Recognition of a pYEATS domain by an antibody Fv

The target is a pYEATS domain-containing protein from Flavobacteriaceae, and the sequence used may be a single domain of it.

Target sequence: MKATRFKINKGFENYNISQSYEYIGDDYWDWAVWIEAKKEDLEKIEFVTYNLHHTFINPVRVIKDRESKFKLETSGWGTFTIYAILTFTNNTIIQLEHELELEYPKKTLKSTKKK

The binder is an antibody Fv, with starting sequence: VH: QVQLVQSGAEVKKPGSSVKVSCKASGGTLNKYFVSWVRQAPGQGLEWMGRINFELGTANYAQKFQGRVTITADKSTSTAYMELSSLRSEDTAVYYCARDNNVQIGREYFARMDVWGQGTAVTVSS VL: DIQMTQSPSSLSASVGDRVTITCRASQSDITDLSWYQQKPGKAPKLLIYALSNLQSGVPSRFSGSGSGTDFTLTITSLQPEDFATYYCQQSRMRSYTFGQGTKVEIK

Predicted complex (target, then binder):
């Protein structure tokens, strides 16, 4: 299925994917993604399904933990597109996409790790 | 192969600090993490924190944040764990372990594959 | 923090038995899960890493499986040297957590 940007829906505008990362050496990063939204909007989500690059073990990840803002955490390398399917308590869905960007520390210039 | 050799047993009074060392022999820790794990008598394993030897950065379990300091000396391949404000429930065997991460697909995975012999710390009045 | 709950807390078994130990995570999508064996007075020993990968030198009678929140260590033919306590451990990013342990005793 092709991921698309939704333009129209008021609910779509209330939700974003945020990321964080930390370089841990030897071309690896700890990284995380989560759903950034107001608390009342997070309460409307039942769970989030993240679709990762096919090279991940179990690349379809279902996160039900609202307290963490449906955070997915792992360690690895490379840049790729993450797709998030937000499933709401009323059974509607929104699909978001996010380009995961992992940068080296300022004093290290590496450009070769990609999907 | 690589062995981790820890400092000897310690007896401490409440309120004091203890610093345990963990030295690699037969290799270096420079590209690894080192974790500290403790085990109270008759209890399970409890992770305290780890240090990245390459970057010198450490992170800690929330329970120990503010009381534990983990450091590394790359020149001697030695990790240190210091626990302050000791209480009787800190009586435990303290282990260091090398975390030899492995890459599988796009992820890397923890693998604490070499452990020190443990250091008994007794906190008593 | 992720809690890891092992079941059973202890079990009795005979040499040759098939033994299954389970570990349940309080959060889903754990892929960085390891199993350790510990004998009294000894440091833990790594058996399985990354769910199902056998550490070098560990007998093939040990296997790991699972996904999501439910994970299993299986010993297909228990040997005398396998009487020990077993721990699962998750190592998501910056927070490692051990299960409370499962003691395997001789019947």
């Amino acid at each position: 299925m092709k991921a698309t940007r939704f333009k129209i829906n008021k609910g779509f505008e209330n939700y974003n994917i945020s990321q964080s990362y930390e370089y841990i050496g030897d071309d690896y990063w700890d990284w995380a993604v989560w759903i950034e939204a107001k608390k009342e909007d997070l309460e409307k989500i039942e769970f989030v399904t993240y679709n990762l690059h096919h090279t991940f073990i179990n690349p379809v990840r279902v996160i039900k933990d609202r307290e963490s803002k449906f955070k997915l955490e792992t360690s690895g390398w490379g840049t790729f597109t993450i797709y998030a399917i937000l499933t709401f308590t009323n059974n509607t869905i929104i699909q978001l996409e996010h380009e995961l960007e992992l940068e080296y520390p300022k004093k290290t210039l590496k450009s070769t790790k990609k999907k | 192969q690589v062995q981790l050799v820890q400092s000897g047993a310690e007896v401490k009074k409440p309120g004091s600090s203890v610093k345990v060392s963990c030295k690699a022999s037969g290799g270096t820790l420079n590209k690894y993490f080192v974790s500290w794990v403790r085990q109270a008598p008759g209890q399970g394993l409890e992770w305290m924190g780890r240090i990245n030897f390459e970057l010198g950065t450490a992170n800690y379990a929330q329970k120990f944040q503010g009381r534990v300091t983990i450091t590394a000396d790359k020149s001697t391949s030695t990790a240190y764990m210091e626990l302050s404000s000791l209480r009787s429930e800190d009586t435990a065997v303290y282990y260091c372990a090398r975390d030899n991460n492995v890459q599988i697909g796009r992820e890397y995975f923890a693998r604490m594959d070499v452990w020190g012999q443990g250091t008994a710390v007794t906190v008593s009045s | 923090d992720i809690q890891m709950t092992q079941s059973p807390s202890s079990l009795s078994a005979s040499v040759g038995d098939r033994v299954t130990i389970t570990c349940r995570a309080s959060q889903s999508d754990i892929t960085d899960l390891s199993w350790y064996q510990q004998k009294p007075g000894k440091a833990p020993k790594l058996l399985i890493y990354a769910l199902s990968n056998l550490q070098s030198g560990v007998p093939s009678r040990f296997s790991g499986s699972g996904s999501g929140t439910d994970f299993t260590l299986t010993i297909t033919s228990l040997q005398p040297e396998d009487f020990a306590t077993y721990y699962c451990q998750q190592s998501r990013m910056r927070s490692y957590t051990f299960g409370q342990g499962t003691k395997v005793e001789i019947k």

The site combines strands, bearing I24, Y28, D30, R61 and E73 to G76, with loops bearing H53 to N58 and W77 to F80. Target residues have no prefix, while H: and L: mark the binder's heavy and light chains, each numbered sequentially. All structures and binding effects are computed estimates, untested by experiment. Each step modifies the current lead, initially the starting Fv.

Step 1. The changes are H:Y108W/L:L51I/L:R94V. Predicted affinity is greatly worsened. In the lead, H:Y108 of CDR-H3 rests on Y28 and G76 and pairs its backbone with S75, L:R94 forms a salt bridge with E22, and L:L51 grazes N58. The variant has no reliable modelled placement. A bulky indole or the lost bridge could be responsible, but the effects cannot be separated.

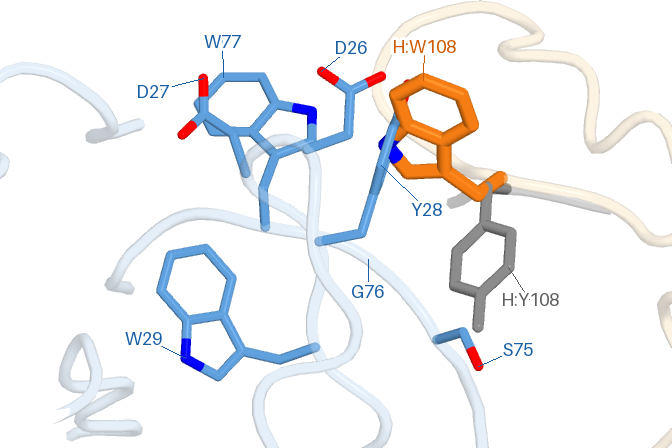
H:Y108W near Y28, S75 and G76, overlaid on the earlier pose, with the old side chain gray, the new one orange and target residues blue. Each close-up shows one of several predicted models, with close polar atoms joined by dashes; the text goes by what most predictions agree on, which may be fewer bonds.

Step 2. Should the binder carry H:N101K/H:R106M, its affinity is expected to rise. Both positions lie in CDR-H3. H:N101 has no lasting contact, whereas lysine reaches Y28. H:R106 lies against H53, F56 and W77 and hydrogen-bonds to T55. Methionine gives up that bond and exchanges side-chain contact with W77 for F80, keeping the backbone pairing with W77. A flexible, nonpolar chain plausibly suits these aromatic surroundings, though either change may supply the gain. The variant becomes the current lead.

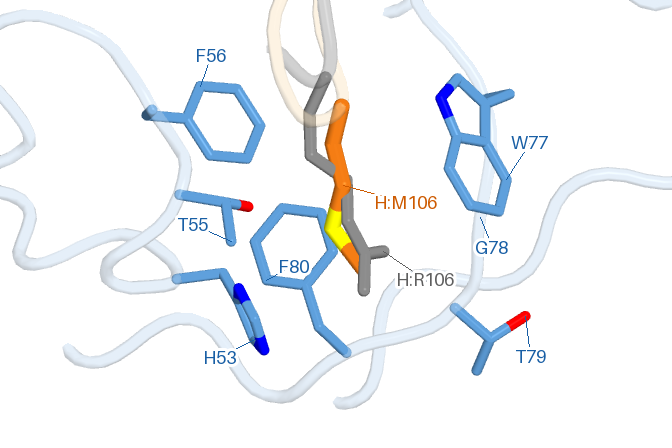
H:R106M among H53, F56, W77 and F80.

Step 3. In the H:L55M/H:E107A/L:I30V variant, predicted recognition is far poorer than in the current lead, and the model finds no dependable arrangement. H:E107 normally touches F56, bridges to R61 and hydrogen-bonds to T74. Alanine can make neither polar interaction, so it is the likeliest cause. However, H:L55, which covers I24, and L:I30, which has no stable contact, change too.

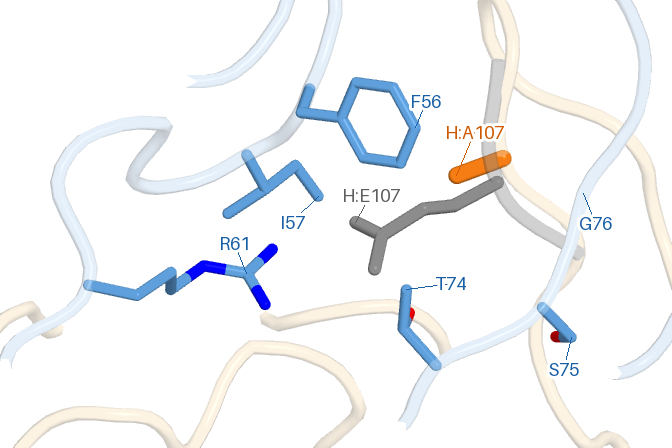
H:E107A beside F56, R61 and T74.

Step 4. Against the current lead, H:L55Y/H:E107D/H:Y108F is predicted to give a much poorer binder. Its position on the target is uncertain. Aspartate keeps the charge of H:E107 but may be too short to span R61 and T74. Phenylalanine lacks the hydroxyl that presumably links H:Y108 to the D27 backbone, and H:L55Y adds bulk beside I24. Chemically conservative changes can still alter reach and fit.

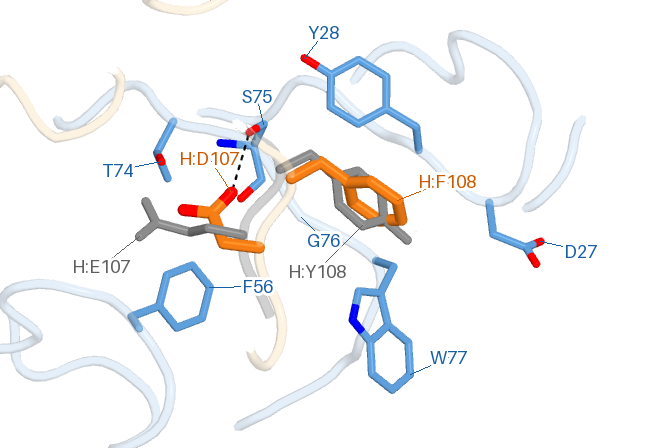
H:Y108F and H:E107D near D27, Y28, F56 and T74.

Step 5. The changes are H:F109Y/L:D29N. Predicted affinity is worsened. Either ring at H:109 lies against I57. In CDR-L1, L:D29 contacts R61 and I63, while asparagine keeps I63, leaves R61 and hydrogen-bonds to the K71 backbone. Removing a negative charge near arginine may cost more than the new bond returns, although the added tyrosine hydroxyl could also matter.

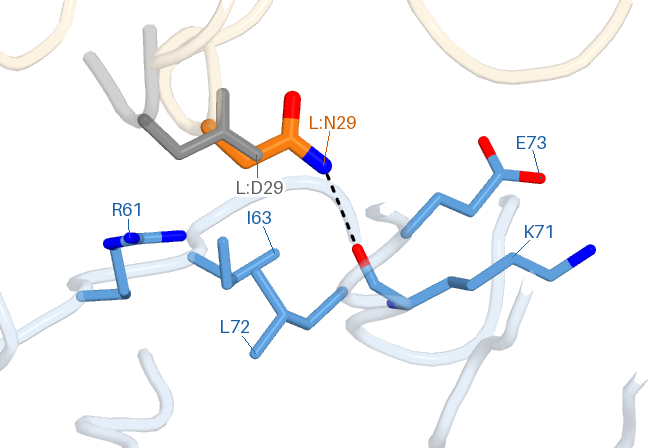
L:D29N near R61, I63 and K71.

Step 6. Should the binder carry L:T31W, its modelled affinity rises. This CDR-L1 threonine touches I57 and N58, whereas tryptophan covers N58 and R61. L:D29 gains a salt bridge with R61, although H:I104 leaves I57, L:S28 loses its bond to the V62 backbone, and H:E54 approaches the like-charged D26. Nonpolar cover beside R61 may explain the net benefit. This change is carried forward.

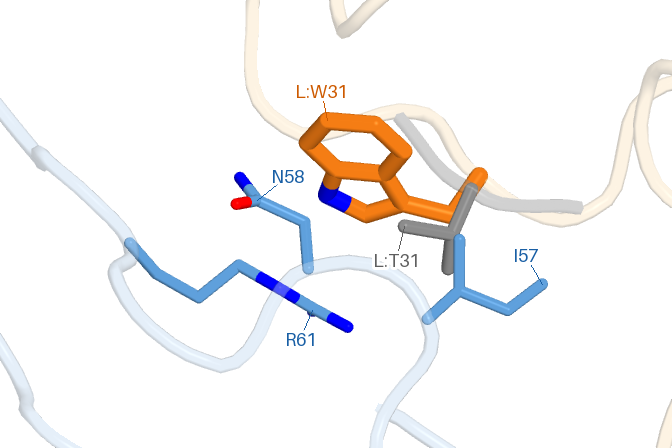
L:T31W against I57, N58 and R61.

Step 7. In the L:R92A variant, computed recognition is poorer than in the current lead. L:R92 of CDR-L3 lies against E73 and forms a salt bridge with it, while alanine makes no sustained contact. The bridge from L:D29 to R61 also disappears. This lone change suggests that a long, positive side chain is useful opposite E73.

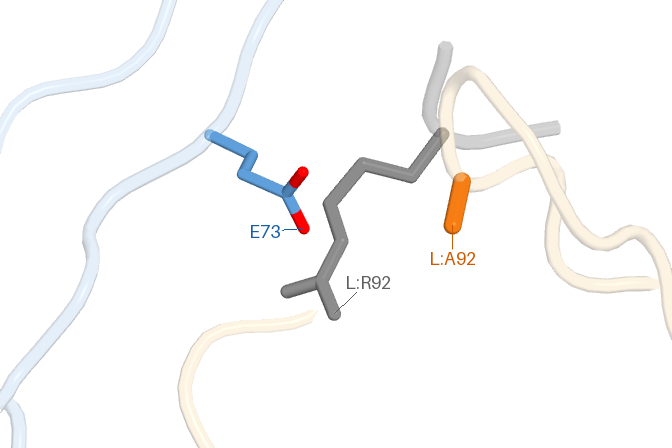
L:R92A opposite E73.

Step 8. Against the current lead, L:L51F is predicted to give a poorer binder. The CDR-L2 leucine only brushes I57. Phenylalanine presses against it, and H:I104 regains contact there. However, L:W31 shifts from N58 and R61 to T74, and L:D29 loses its bridge. The larger ring seems to improve its own packing at its neighbours' expense.

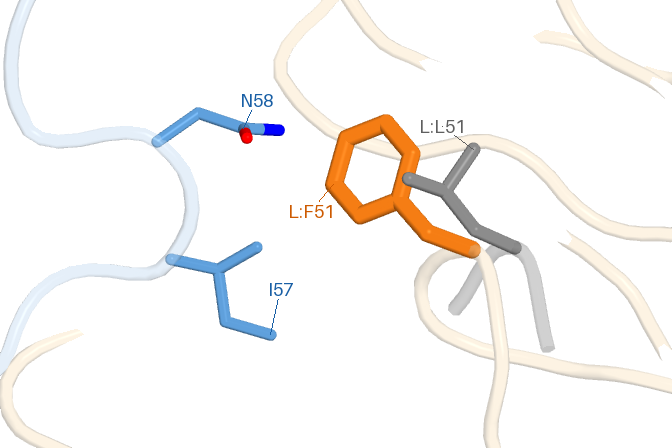
L:L51F beside I57 and N58.

Step 9. The changes are H:Q103K/H:Y108L/L:D32N. Predicted affinity is improved. H:Q103 touches W77, and lysine adds Y28, perhaps by laying its long chain along the rings. Leucine at H:108 gives up G76 but retains Y28, S75 and the backbone pairing, so an aromatic ring appears dispensable there. Neither residue at L:32 engages the target consistently. No change earns individual credit, and all three enter the current lead.

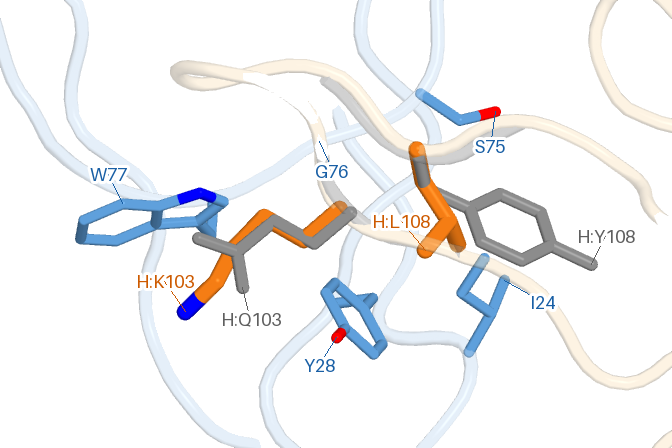
H:Y108L and H:Q103K near Y28, S75 and W77.

Step 10. Should the binder carry H:F109V/L:W31T, its affinity is expected to fall. Valine scarcely reaches I57, which H:F109 covers. Threonine at L:31 touches I57 and R61 but not N58. New hydrogen bonds to T55, I57 and V62 elsewhere evidently do not compensate. The result agrees with step 6, though the smaller side chain at H:109 may contribute.

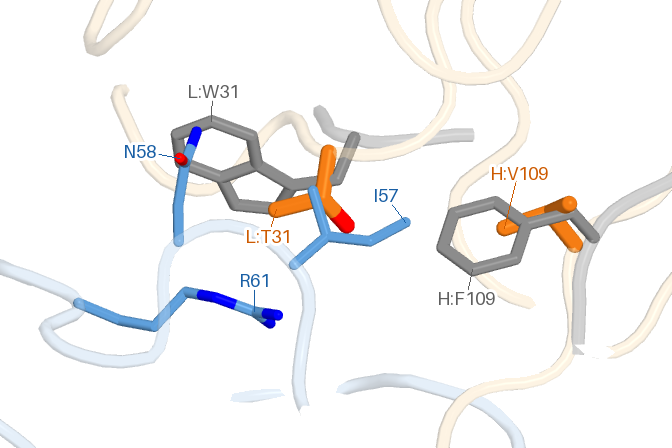
L:W31T and H:F109V near I57, N58 and R61.

Step 11. In the H:N52S/L:W31E variant, predicted recognition is far poorer than in the current lead. Glutamate keeps contact with N58 and R61, adding a hydrogen bond to the former and a salt bridge to the latter. In CDR-H2, serine loses the hydrogen bond from H:N52 to the I24 backbone. That loss may dominate, or a partly buried carboxylate near L:D29 may be costly despite its partners.

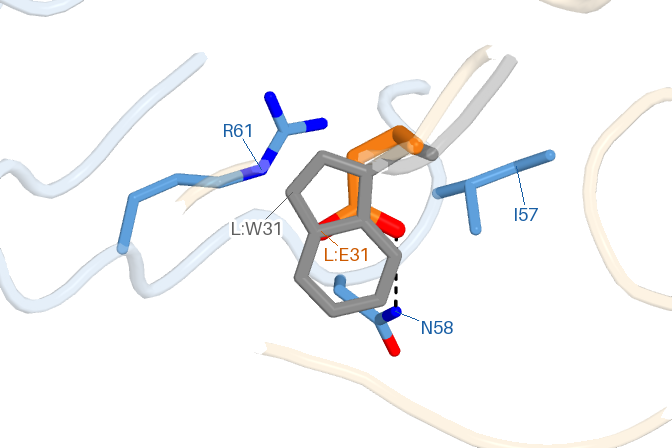
L:W31E beside N58 and R61.

Step 12. Against the current lead, H:G105I/H:L108T is predicted to give a much poorer binder. Isoleucine keeps the glycine's backbone bond to W77, adds one to Y28 and touches T55. Threonine retains Y28 and the backbone pairing but loses packing on S75. H:K103 gains a bridge to D26, while H:E54 leaves G25 and D26. The contacts hardly explain so large a drop, but two beta-branched residues may strain CDR-H3.

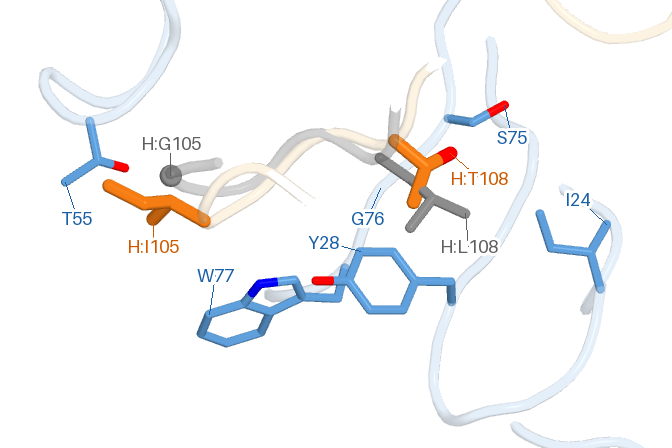
H:L108T and H:G105I near Y28, T55, S75 and W77.

Step 13. The change is L:W31V. Predicted affinity is roughly maintained. Valine touches I57 as well as the tryptophan's partners N58 and R61, and L:S28 recovers its bond to V62. Since valine resembles threonine in shape, nonpolar character may matter more here than size. The current lead keeps tryptophan.

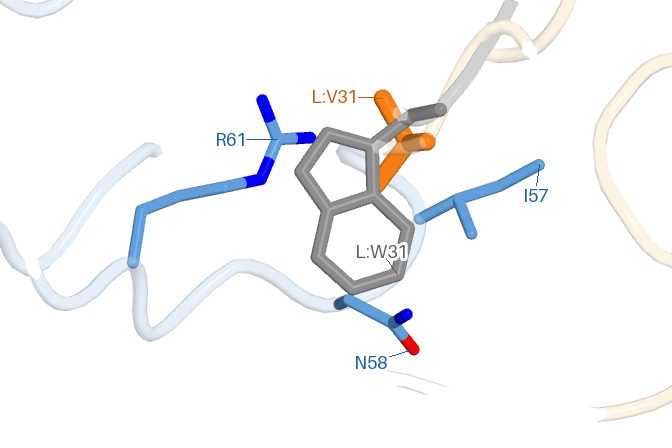
L:W31V against I57, N58 and R61.

Step 14. Should the binder carry H:E54Y/L:M93D, its modelled affinity falls sharply. Tyrosine keeps G25 and removes the charge conflict with D26, but loses the hydrogen bond to that residue's backbone. L:M93 of CDR-L3 lies across D30, E73 and T74. Aspartate loses T74 and sets a negative charge beside two others. Repulsion is a likely cause, though it is not tested alone.

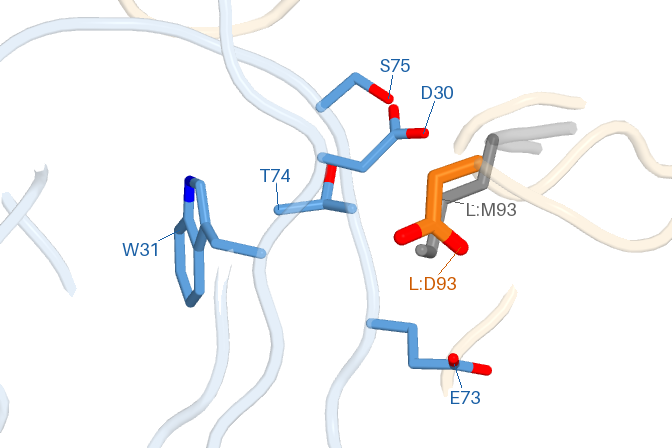
L:M93D near D30, E73 and T74.

The best design is the lead from step 9, carrying H:N101K/H:Q103K/H:R106M/H:Y108L/L:T31W/L:D32N. Its interface is confidently modelled, and it is predicted to bind far better than the starting Fv.

Final sequence: VH: QVQLVQSGAEVKKPGSSVKVSCKASGGTLNKYFVSWVRQAPGQGLEWMGRINFELGTANYAQKFQGRVTITADKSTSTAYMELSSLRSEDTAVYYCARDNKVKIGMELFARMDVWGQGTAVTVSS VL: DIQMTQSPSSLSASVGDRVTITCRASQSDIWNLSWYQQKPGKAPKLLIYALSNLQSGVPSRFSGSGSGTDFTLTITSLQPEDFATYYCQQSRMRSYTFGQGTKVEIK

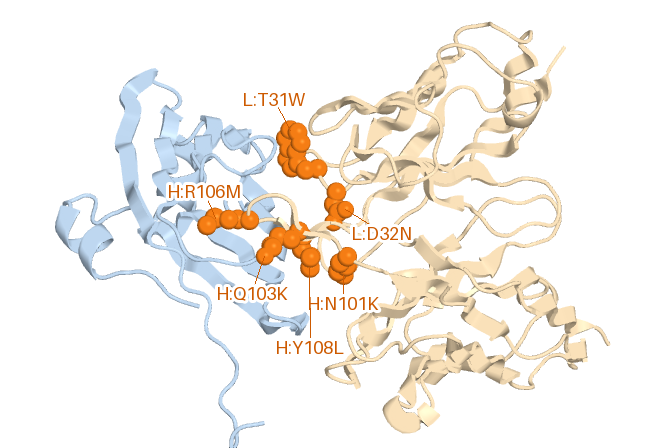
The final complex, with the target pale blue, the binder pale orange and side chains that differ from the start shown as orange spheres.

The predictions favor a CDR-H3 whose backbone bonds to S75 and W77, with glycine at H:105, methionine at H:106 among the aromatics, and glutamate at H:107 reaching R61 and T74. They place lysine at H:103 and leucine at H:108 against Y28, and phenylalanine at H:109 on I57. Around I24, they retain asparagine at H:52 and nonpolar H:F33 and H:L55. Most of these preferences rest on combined changes.

In the light chain, single changes support tryptophan or valine at L:31 and arginine at L:92 opposite E73. The favored design also keeps L:D29 near R61, L:R94 opposite E22 and an uncharged L:M93. The predictions argue against an aromatic ring at L:51 and, less certainly, against a shorter H:107, beta-branching at H:105 and H:108, or an acid facing D30 and E73.